The surface that the binder covered was mostly helical, with a long stretch of nonpolar side chains bordered by polar and charged ones. It belonged to an ATPase AAA-type core domain-containing protein from Acetobacteraceae, and an 88-residue minibinder lay against it using two helices.

Target sequence, possibly one domain of the protein: MPLTVNKENTDMNSIITSGITPAMIPGIRKAIEICEEYAAENCLICVDEVERLCQSNDWKDVTKHELAAIHRHQSNLCTRIADHLRAPIGEGDAA

Starting binder: DAEESEDEEALSAKLLAKFEAIINKFLAGLEKNQKKIKALRKKFKKIEESEDEDDEEAYKKIRKEIKEIMETDDDMEKEFVKALAALQ

Predicted starting complex, target first:
């Protein structure tokens, strides 16, 4: 989902010196939300696939394991991007 | 910087456009890879249902595509971080 142009008029002066404008914050928060939704969706798929793998040890299960692994990879990626986005808006954790 | 106030609105709009482009590029790539993964899951299920469970080449092809998607994801992250750092 693409970000839209933001026309909001709040706290413009306090943010400009950091390179982030008030108009950018709602868009950044939407991007964080999208990334976290993808992260959660992929995490759920990964958990479901890992549970099924614990019940089988076939060579086709190697491929099923890698399908689960890509969802873990996607979840971790989206979490890292959300963290990268939180840093410039001052919502980053110590991580 | 003395010229900051004169070009403040122009600079703000330019930063917003650059930031949105960086984010939208990442999100577009992410969506494309999500669709590829969903397609790979459908291919996997179809192979399982065909009862040709010894079709190692079909499974190997799926695993190769998975690795390519992971590489693309890693490249997308590197481009995103680099672009974001350059913006600041």
């Amino acid at each position: 989902m693409p970000l839209t142009v933001n026309k909001e008029n709040t706290d413009m002066n306090s943010i400009i010196t950091s390179g982030i404008t008030p108009a950018m914050i709602p868009g950044i928060r939407k991007a964080i939300e999208i990334c976290e939704e993808y992260a959660a969706e992929n995490c759920l798929i990964c958990v479901d696939e890992v549970e099924r793998l614990c019940q089988s040890n076939d060579w086709k299960d190697v491929t099923k394991h890698e399908l689960a692994a890509i969802h873990r990879h996607q979840s971790n990626l989206c979490t890292r991007i959300a963290d990268h986005l939180r840093a410039p808006i001052g919502e980053g954790d110590a991580a | 910087d003395a010229e900051e106030s004169e070009d403040e609105e122009a600079l703000s709009a330019k930063l917003l456009a650059k930031f949105e482009a960086i984010i939208n590029k990442f999100l577009a790539g992410l969506e494309k890879n999500q669709k590829k993964i969903k397609a790979l899951r459908k291919k996997f299920k179809k192979i399982e249902e065909s009862e040709d469970e010894d079709d190692e080449e079909a499974y190997k092809k799926i695993r190769k595509e998975i690795k390519e998607i992971m590489e693309t994801d890693d490249d997308m992250e590197k481009e995103f971080v680099k672009a974001l750092a350059a913006l600041q």

All structures and outcomes here were computed, so they describe predicted interface quality and were never checked by experiment. Each step was made from the parent, the best design so far, and compared with it.

Step 1 changed binder Leu27 to Phe, Gln34 to His, Glu48 to Ile and Val81 to Arg. The old residues had contacted target Ile34, Tyr38, Lys64 and His84, respectively. The variant was predicted to leave the binder about as able to bind. Phe27 added target Ala31 and Cys35, and His34 hydrogen-bonded to target Glu41 and Gln74. However, the salt bridge to target Lys64 vanished and Arg81 sat near the like-charged target Arg80, so gains and losses may have cancelled.

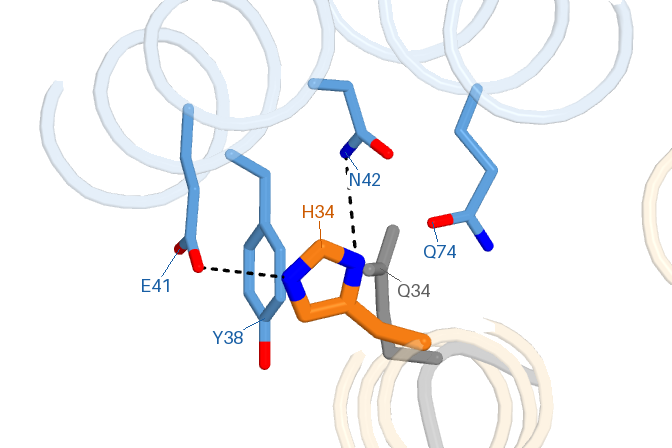
Binder Gln34 to His near target Tyr38, Glu41 and Gln74, with the old side chain gray, the new one orange and target residues blue. These views use one predicted model apiece and draw its polar contacts as dashes; the text follows the consensus of the predictions, so the two can differ.

Step 2 changed Asp74 to His in the binder's second helix, where the aspartate had hydrogen-bonded to target His73. The modelled grip was no tighter or looser. The histidine found no lasting partner, suggesting that this bond was dispensable.

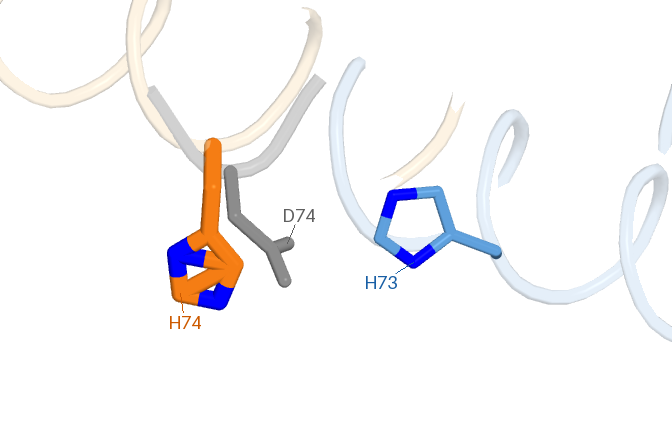
Binder Asp74 to His beside target His73.

Step 3 changed Asn24 to Lys in the binder's first helix. The asparagine had touched target Pro2 and hydrogen-bonded to the backbone of target Leu3. The target was expected to find this an essentially unchanged partner. Lysine kept neither contact, so holding the target's N-terminus probably mattered little.

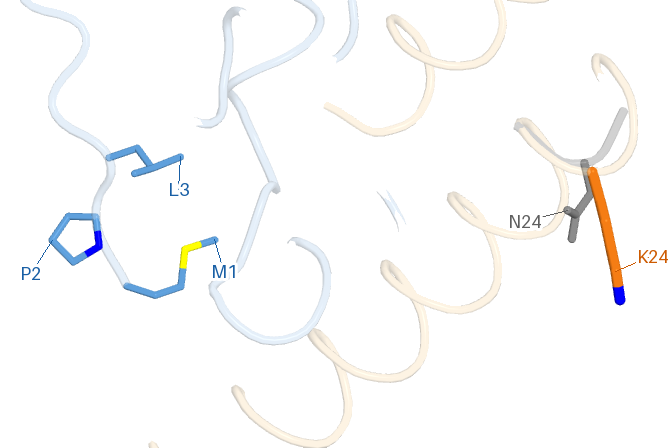
Binder Asn24 to Lys near target Met1, Pro2 and Leu3.

Step 4 combined binder Glu20 to Phe, Leu30 to Ile, Glu31 to Trp and Met70 to Tyr. The glutamates had only grazed the target, while Leu30 had rested on target Tyr38 and Cys78, and Met70 on target Ala69, Ile70 and His73. With these substitutions, the complex was predicted to be about as stable as before. Phe20 reached target Met24, Gly27 and Ile28, Ile30 added target Leu77, Trp31 lay against target Tyr38, and Tyr70 bonded to the backbone of target Ala69. The contacts did not explain why all this brought no gain.

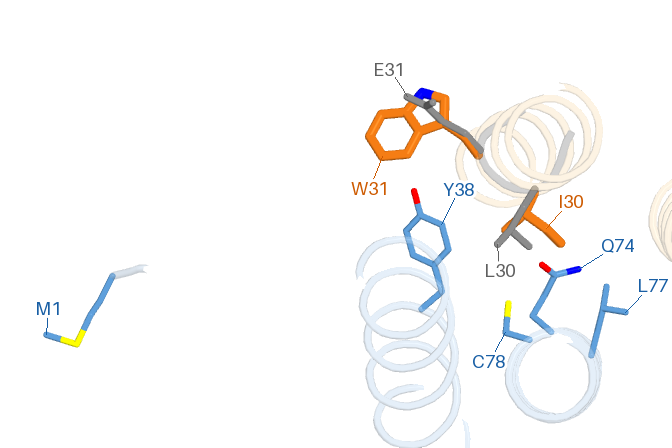
Binder Leu30 to Ile and Glu31 to Trp near target Tyr38, Leu77 and Cys78.

Step 5 changed binder Leu16 to Ile, Phe19 to Tyr, Asp54 to Leu and Asp55 to Glu. Leu16 had touched target Met24, and Phe19 target Met24, Ile28 and Leu85; the aspartates, in the connecting loop, had made little or no contact. The variant was computed to be neither stronger nor weaker as a binder. Ile16 and Tyr19 both kept target Met24, and the tyrosine traded its other partners for target Ile20, perhaps an even exchange.

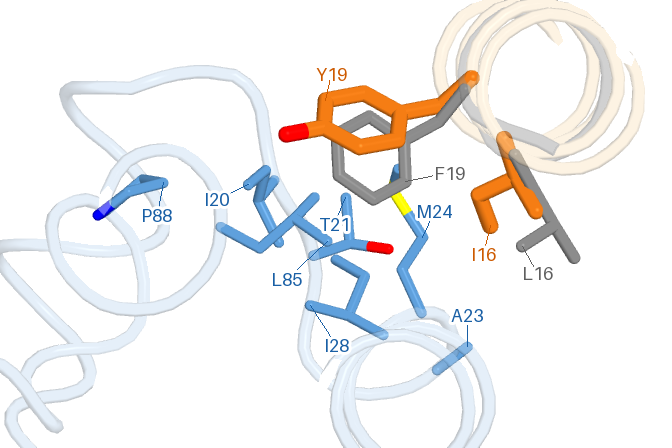
Binder Phe19 to Tyr and Leu16 to Ile near target Ile20, Met24, Ile28 and Leu85.

Step 6 changed binder Phe19 to Trp, Asn24 to Ile, Arg41 to Gln and Asp74 to Asn. Arg41, the position not yet tried, had formed a salt bridge with target Glu49. The predicted ability to bind stayed about level. Trp19 added target Ile20 and Pro88, while Ile24 lost its hold. Gln41 and Asn74 hydrogen-bonded to target Glu49 and His73, respectively, so neutral amides may have stood in for the charges.

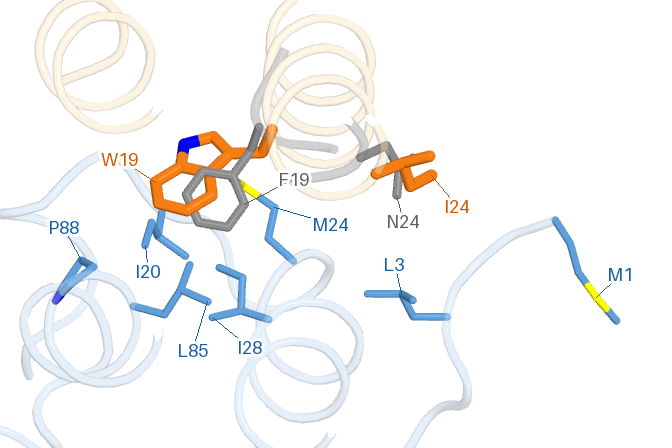
Binder Phe19 to Trp and Asn24 to Ile with target Leu3, Ile20, Met24 and Pro88.

Step 7 combined binder Asn24 to Lys, Asn33 to Ser, Gln34 to Asn and Gln88 to Val. Asn24 had held the target's N-terminus and Gln34 had leaned on target Tyr38, while Asn33 and Gln88 had merely brushed the target. The predicted grip was looser than before. Ser33 bonded to target Gln74 and Val88 met target Ile15, but the shorter Asn34 scarcely reached target Tyr38, and binder Asp73 stopped packing against target His73 and Leu77. Since Lys24 alone had been tolerated, this lost central packing was a plausible cause, though no single substitution could be blamed.

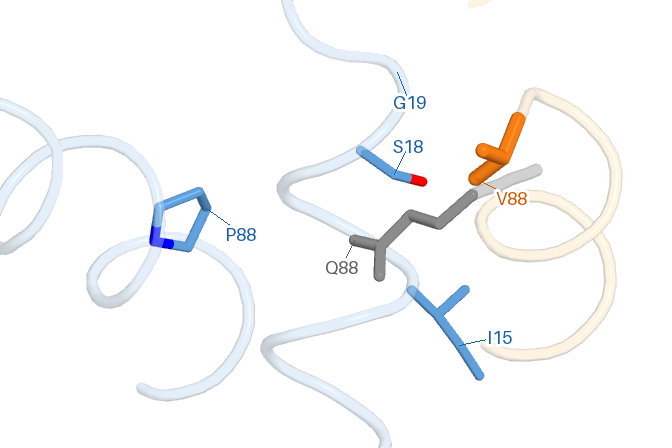
Binder Gln88 to Val near target Ile15 and Pro88.

Step 8 changed only binder Met70 to Gln, where methionine had covered target Ala69, Ile70 and His73. In the prediction, the target found it much the same partner. Glutamine kept the latter two contacts, probably because it has a similar length and flexibility.

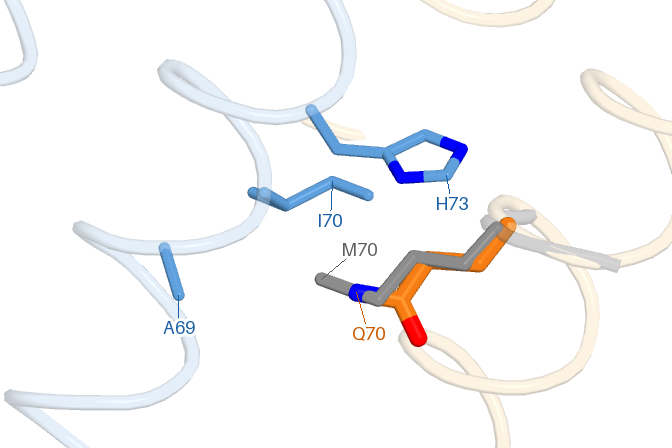
Binder Met70 to Gln against target Ala69, Ile70 and His73.

Step 9 changed binder Leu30 to Trp, enlarging the side chain that faced target Tyr38 and Cys78. The complex was expected to remain about as stable. Tryptophan added target Leu77 and a hydrogen bond to target Gln74, but binder Gln34 came away from target Tyr38. The bulky ring may have gained contact at a neighbour's expense.

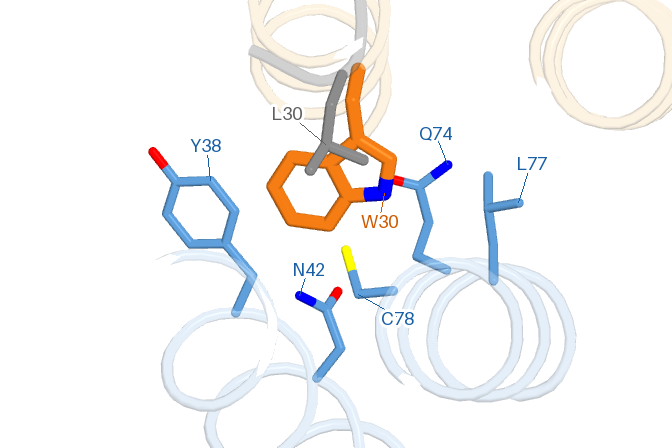
Binder Leu30 to Trp among target Tyr38, Gln74, Leu77 and Cys78.

Step 10 returned to the residue over target Ala69, Ile70 and His73, changing binder Met70 to Phe. The variant was modelled as neither the stronger nor the weaker binder. The ring kept the same partners, and with glutamine and tyrosine also tolerated, the position appeared undemanding.

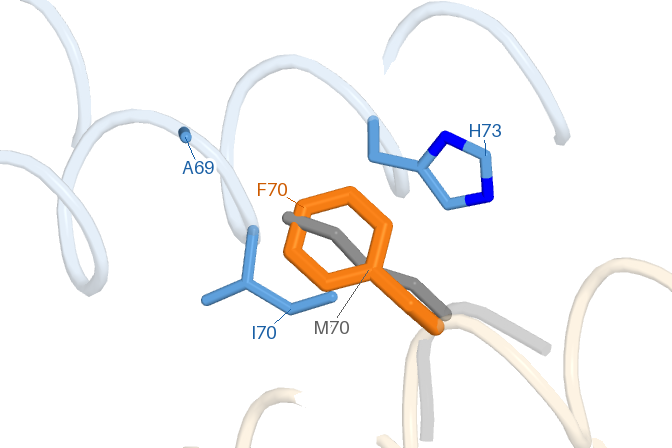
Binder Met70 to Phe against target Ala69, Ile70 and His73.

Step 11 changed binder Asn33 to Tyr, Arg63 to Ser, Ile66 to Val and Phe80 to Trp. Asn33 had grazed target Gln74, Arg63 and Ile66 had lain along the target helix from Thr63 to Ile70, and Phe80 had covered target Ile81 and Leu85. The variant was predicted to bind about as well as the parent. Ser63 hydrogen-bonded to target Glu66, Val66 kept the old partners, and Trp80 exchanged target Ile81 for His84. Contacts seemed to have shifted without a net benefit.

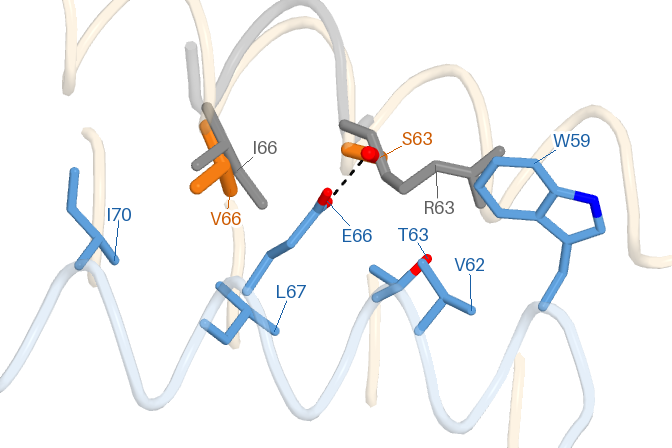
Binder Ile66 to Val and Arg63 to Ser near target Trp59, Thr63, Glu66 and Ile70.

Step 12 made binder Leu27 to Phe on its own; the leucine had rested on target Ile34. The computed grip was tighter than before, and the variant became the parent. The ring spanned target Ile34, Cys35 and Tyr38, probably covering nonpolar surface beyond leucine's reach. In step 1, the accompanying substitutions may have masked this benefit.

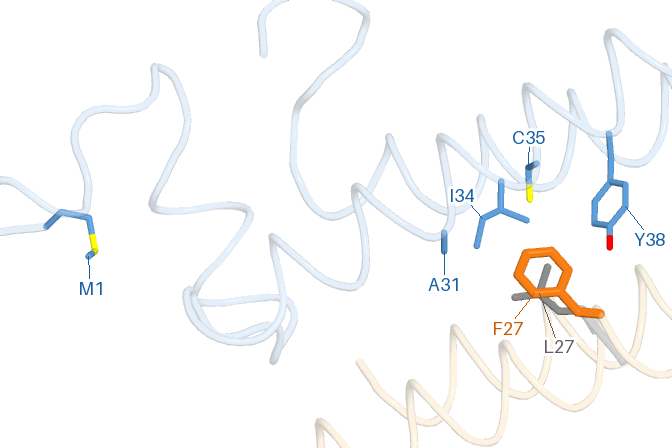
Binder Leu27 to Phe beside target Ile34, Cys35 and Tyr38.

Step 13 changed binder Phe27 to Tyr, adding a hydroxyl to the ring on that same patch. The target was predicted to find it an equivalent partner, and Phe27 stayed. Tyrosine bonded to the backbone of target Ala31 and lost Cys35, but kept target Ile34 and Tyr38, suggesting that the ring was what counted.

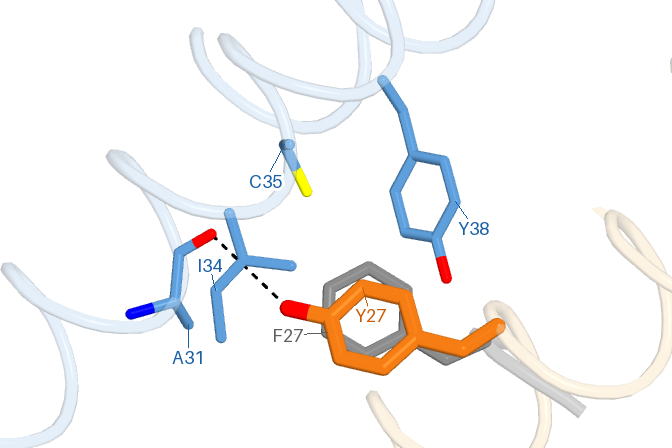
Binder Phe27 to Tyr beside target Ala31, Ile34, Cys35 and Tyr38.

Step 14 changed binder Phe19 to Val, shrinking the side chain on target Met24, Ile28 and Leu85. The modelled complex was about as stable as before. Valine still reached target Met24 and Ile28, so an aromatic ring seemed unnecessary here.

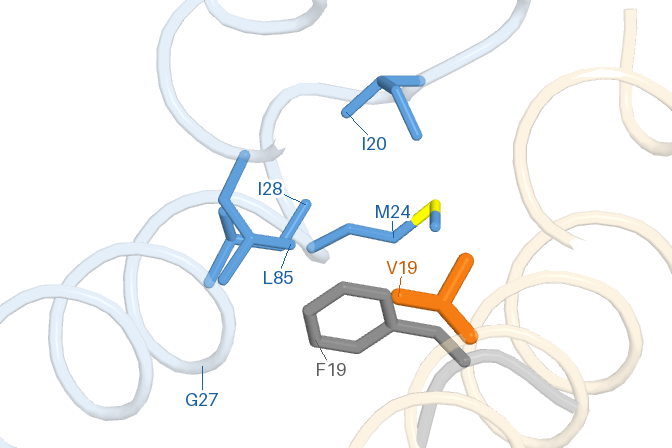
Binder Phe19 to Val near target Met24, Ile28 and Leu85.

Step 15 changed Phe44 to Tyr late in the binder's first helix, where the ring had lain on target Thr63, Lys64 and Leu67. The variant was predicted to be by far the stronger binder and became the parent. Tyrosine preserved that packing and hydrogen-bonded to target Asp61, while binder Arg41 gained bonds to target His71 and the backbone of Leu67. A carboxylate is a good acceptor for a hydroxyl, and the already seated ring probably presented its donor at little cost.

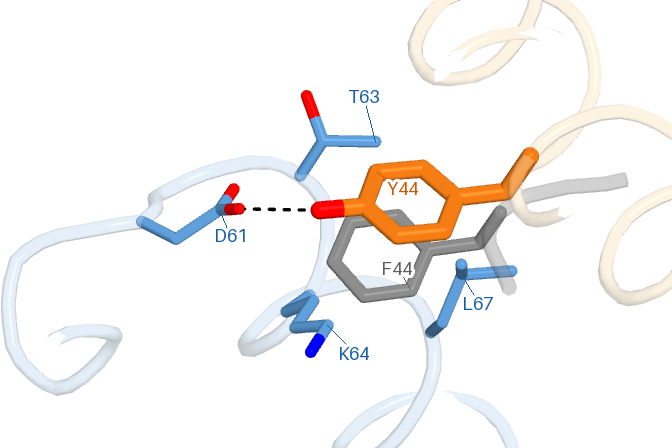
Binder Phe44 to Tyr with target Asp61, Thr63, Lys64 and Leu67.

Step 16 changed Ala58 to Lys in the binder's second helix, at a position without lasting target contact. This was expected to leave the binder just as able to bind, and it was not kept. Lysine found no partner either, presumably being too far away.

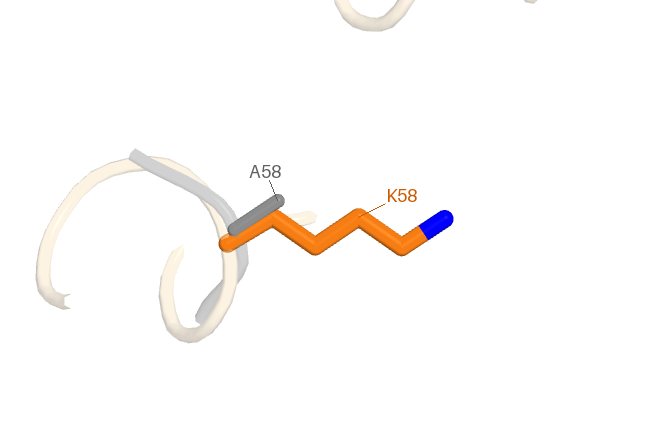
Binder Ala58 to Lys, with no target residue close enough to draw.

Step 17 combined binder Asp1 to Ser, Leu30 to Phe, Ile37 to Val and Arg41 to Lys. Asp1 had had no regular partner; Leu30 had touched target Tyr38 and Cys78, Ile37 target Ile70 and Gln74, and Arg41 target Glu49, Leu67 and His71. The predicted grip was tighter, and all four were carried forward. Phe30 added target Gln74 and Leu77, Val37 kept only target Ile70, and Lys41 retained the links to target Glu49 and His71. Binder Asp74 also gained a salt bridge to target Arg80. Fuller packing at position 30 may have helped, but tryptophan had reached the same residues without benefit, so the credit belonged to the set.

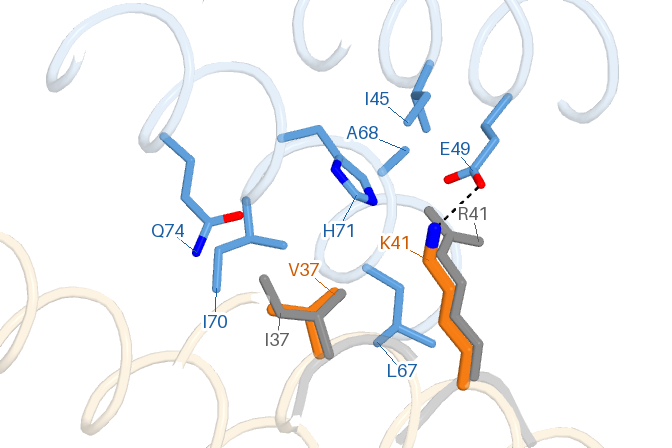
Binder Arg41 to Lys and Ile37 to Val near target Glu49, Ile70, His71 and Gln74.

That variant was the best overall, with a confidently modelled interface and predicted binding far better than at the start. It carried Asp1 to Ser, Leu27 to Phe, Leu30 to Phe, Ile37 to Val, Arg41 to Lys and Phe44 to Tyr.

Final binder: SAEESEDEEALSAKLLAKFEAIINKFFAGFEKNQKKVKALKKKYKKIEESEDEDDEEAYKKIRKEIKEIMETDDDMEKEFVKALAALQ

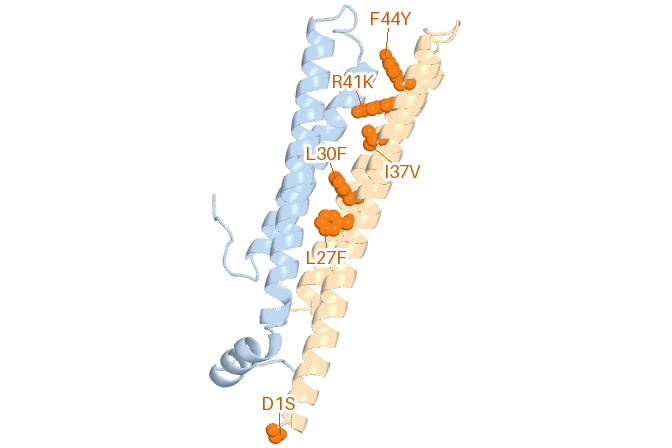
The final complex, with the target pale blue, the binder pale orange and side chains that differ from the start as orange spheres.

Against this target, the predictions favored an aromatic ring at binder position 27, over target Ile34 and Tyr38, and above all a tyrosine at 44, able to pack against target Thr63, Lys64 and Leu67 while bonding to Asp61. As a group, they also favored binder Phe30, Val37 and Lys41, the last facing target Glu49. The rest of the modelled interface relied on nonpolar binder residues such as those at 19, 23, 26, 66 and 80, with binder Glu48 paired to target Lys64 and binder Asp74 and Glu77 to target Arg80. Binder positions 19 and 70 accepted varied side chains without evident reward. On the weaker evidence of combined substitutions, the things to avoid were thinning the packing around target Tyr38, His73 and Leu77, giving up the salt bridge to target Lys64, and placing a positive charge beside target Arg80.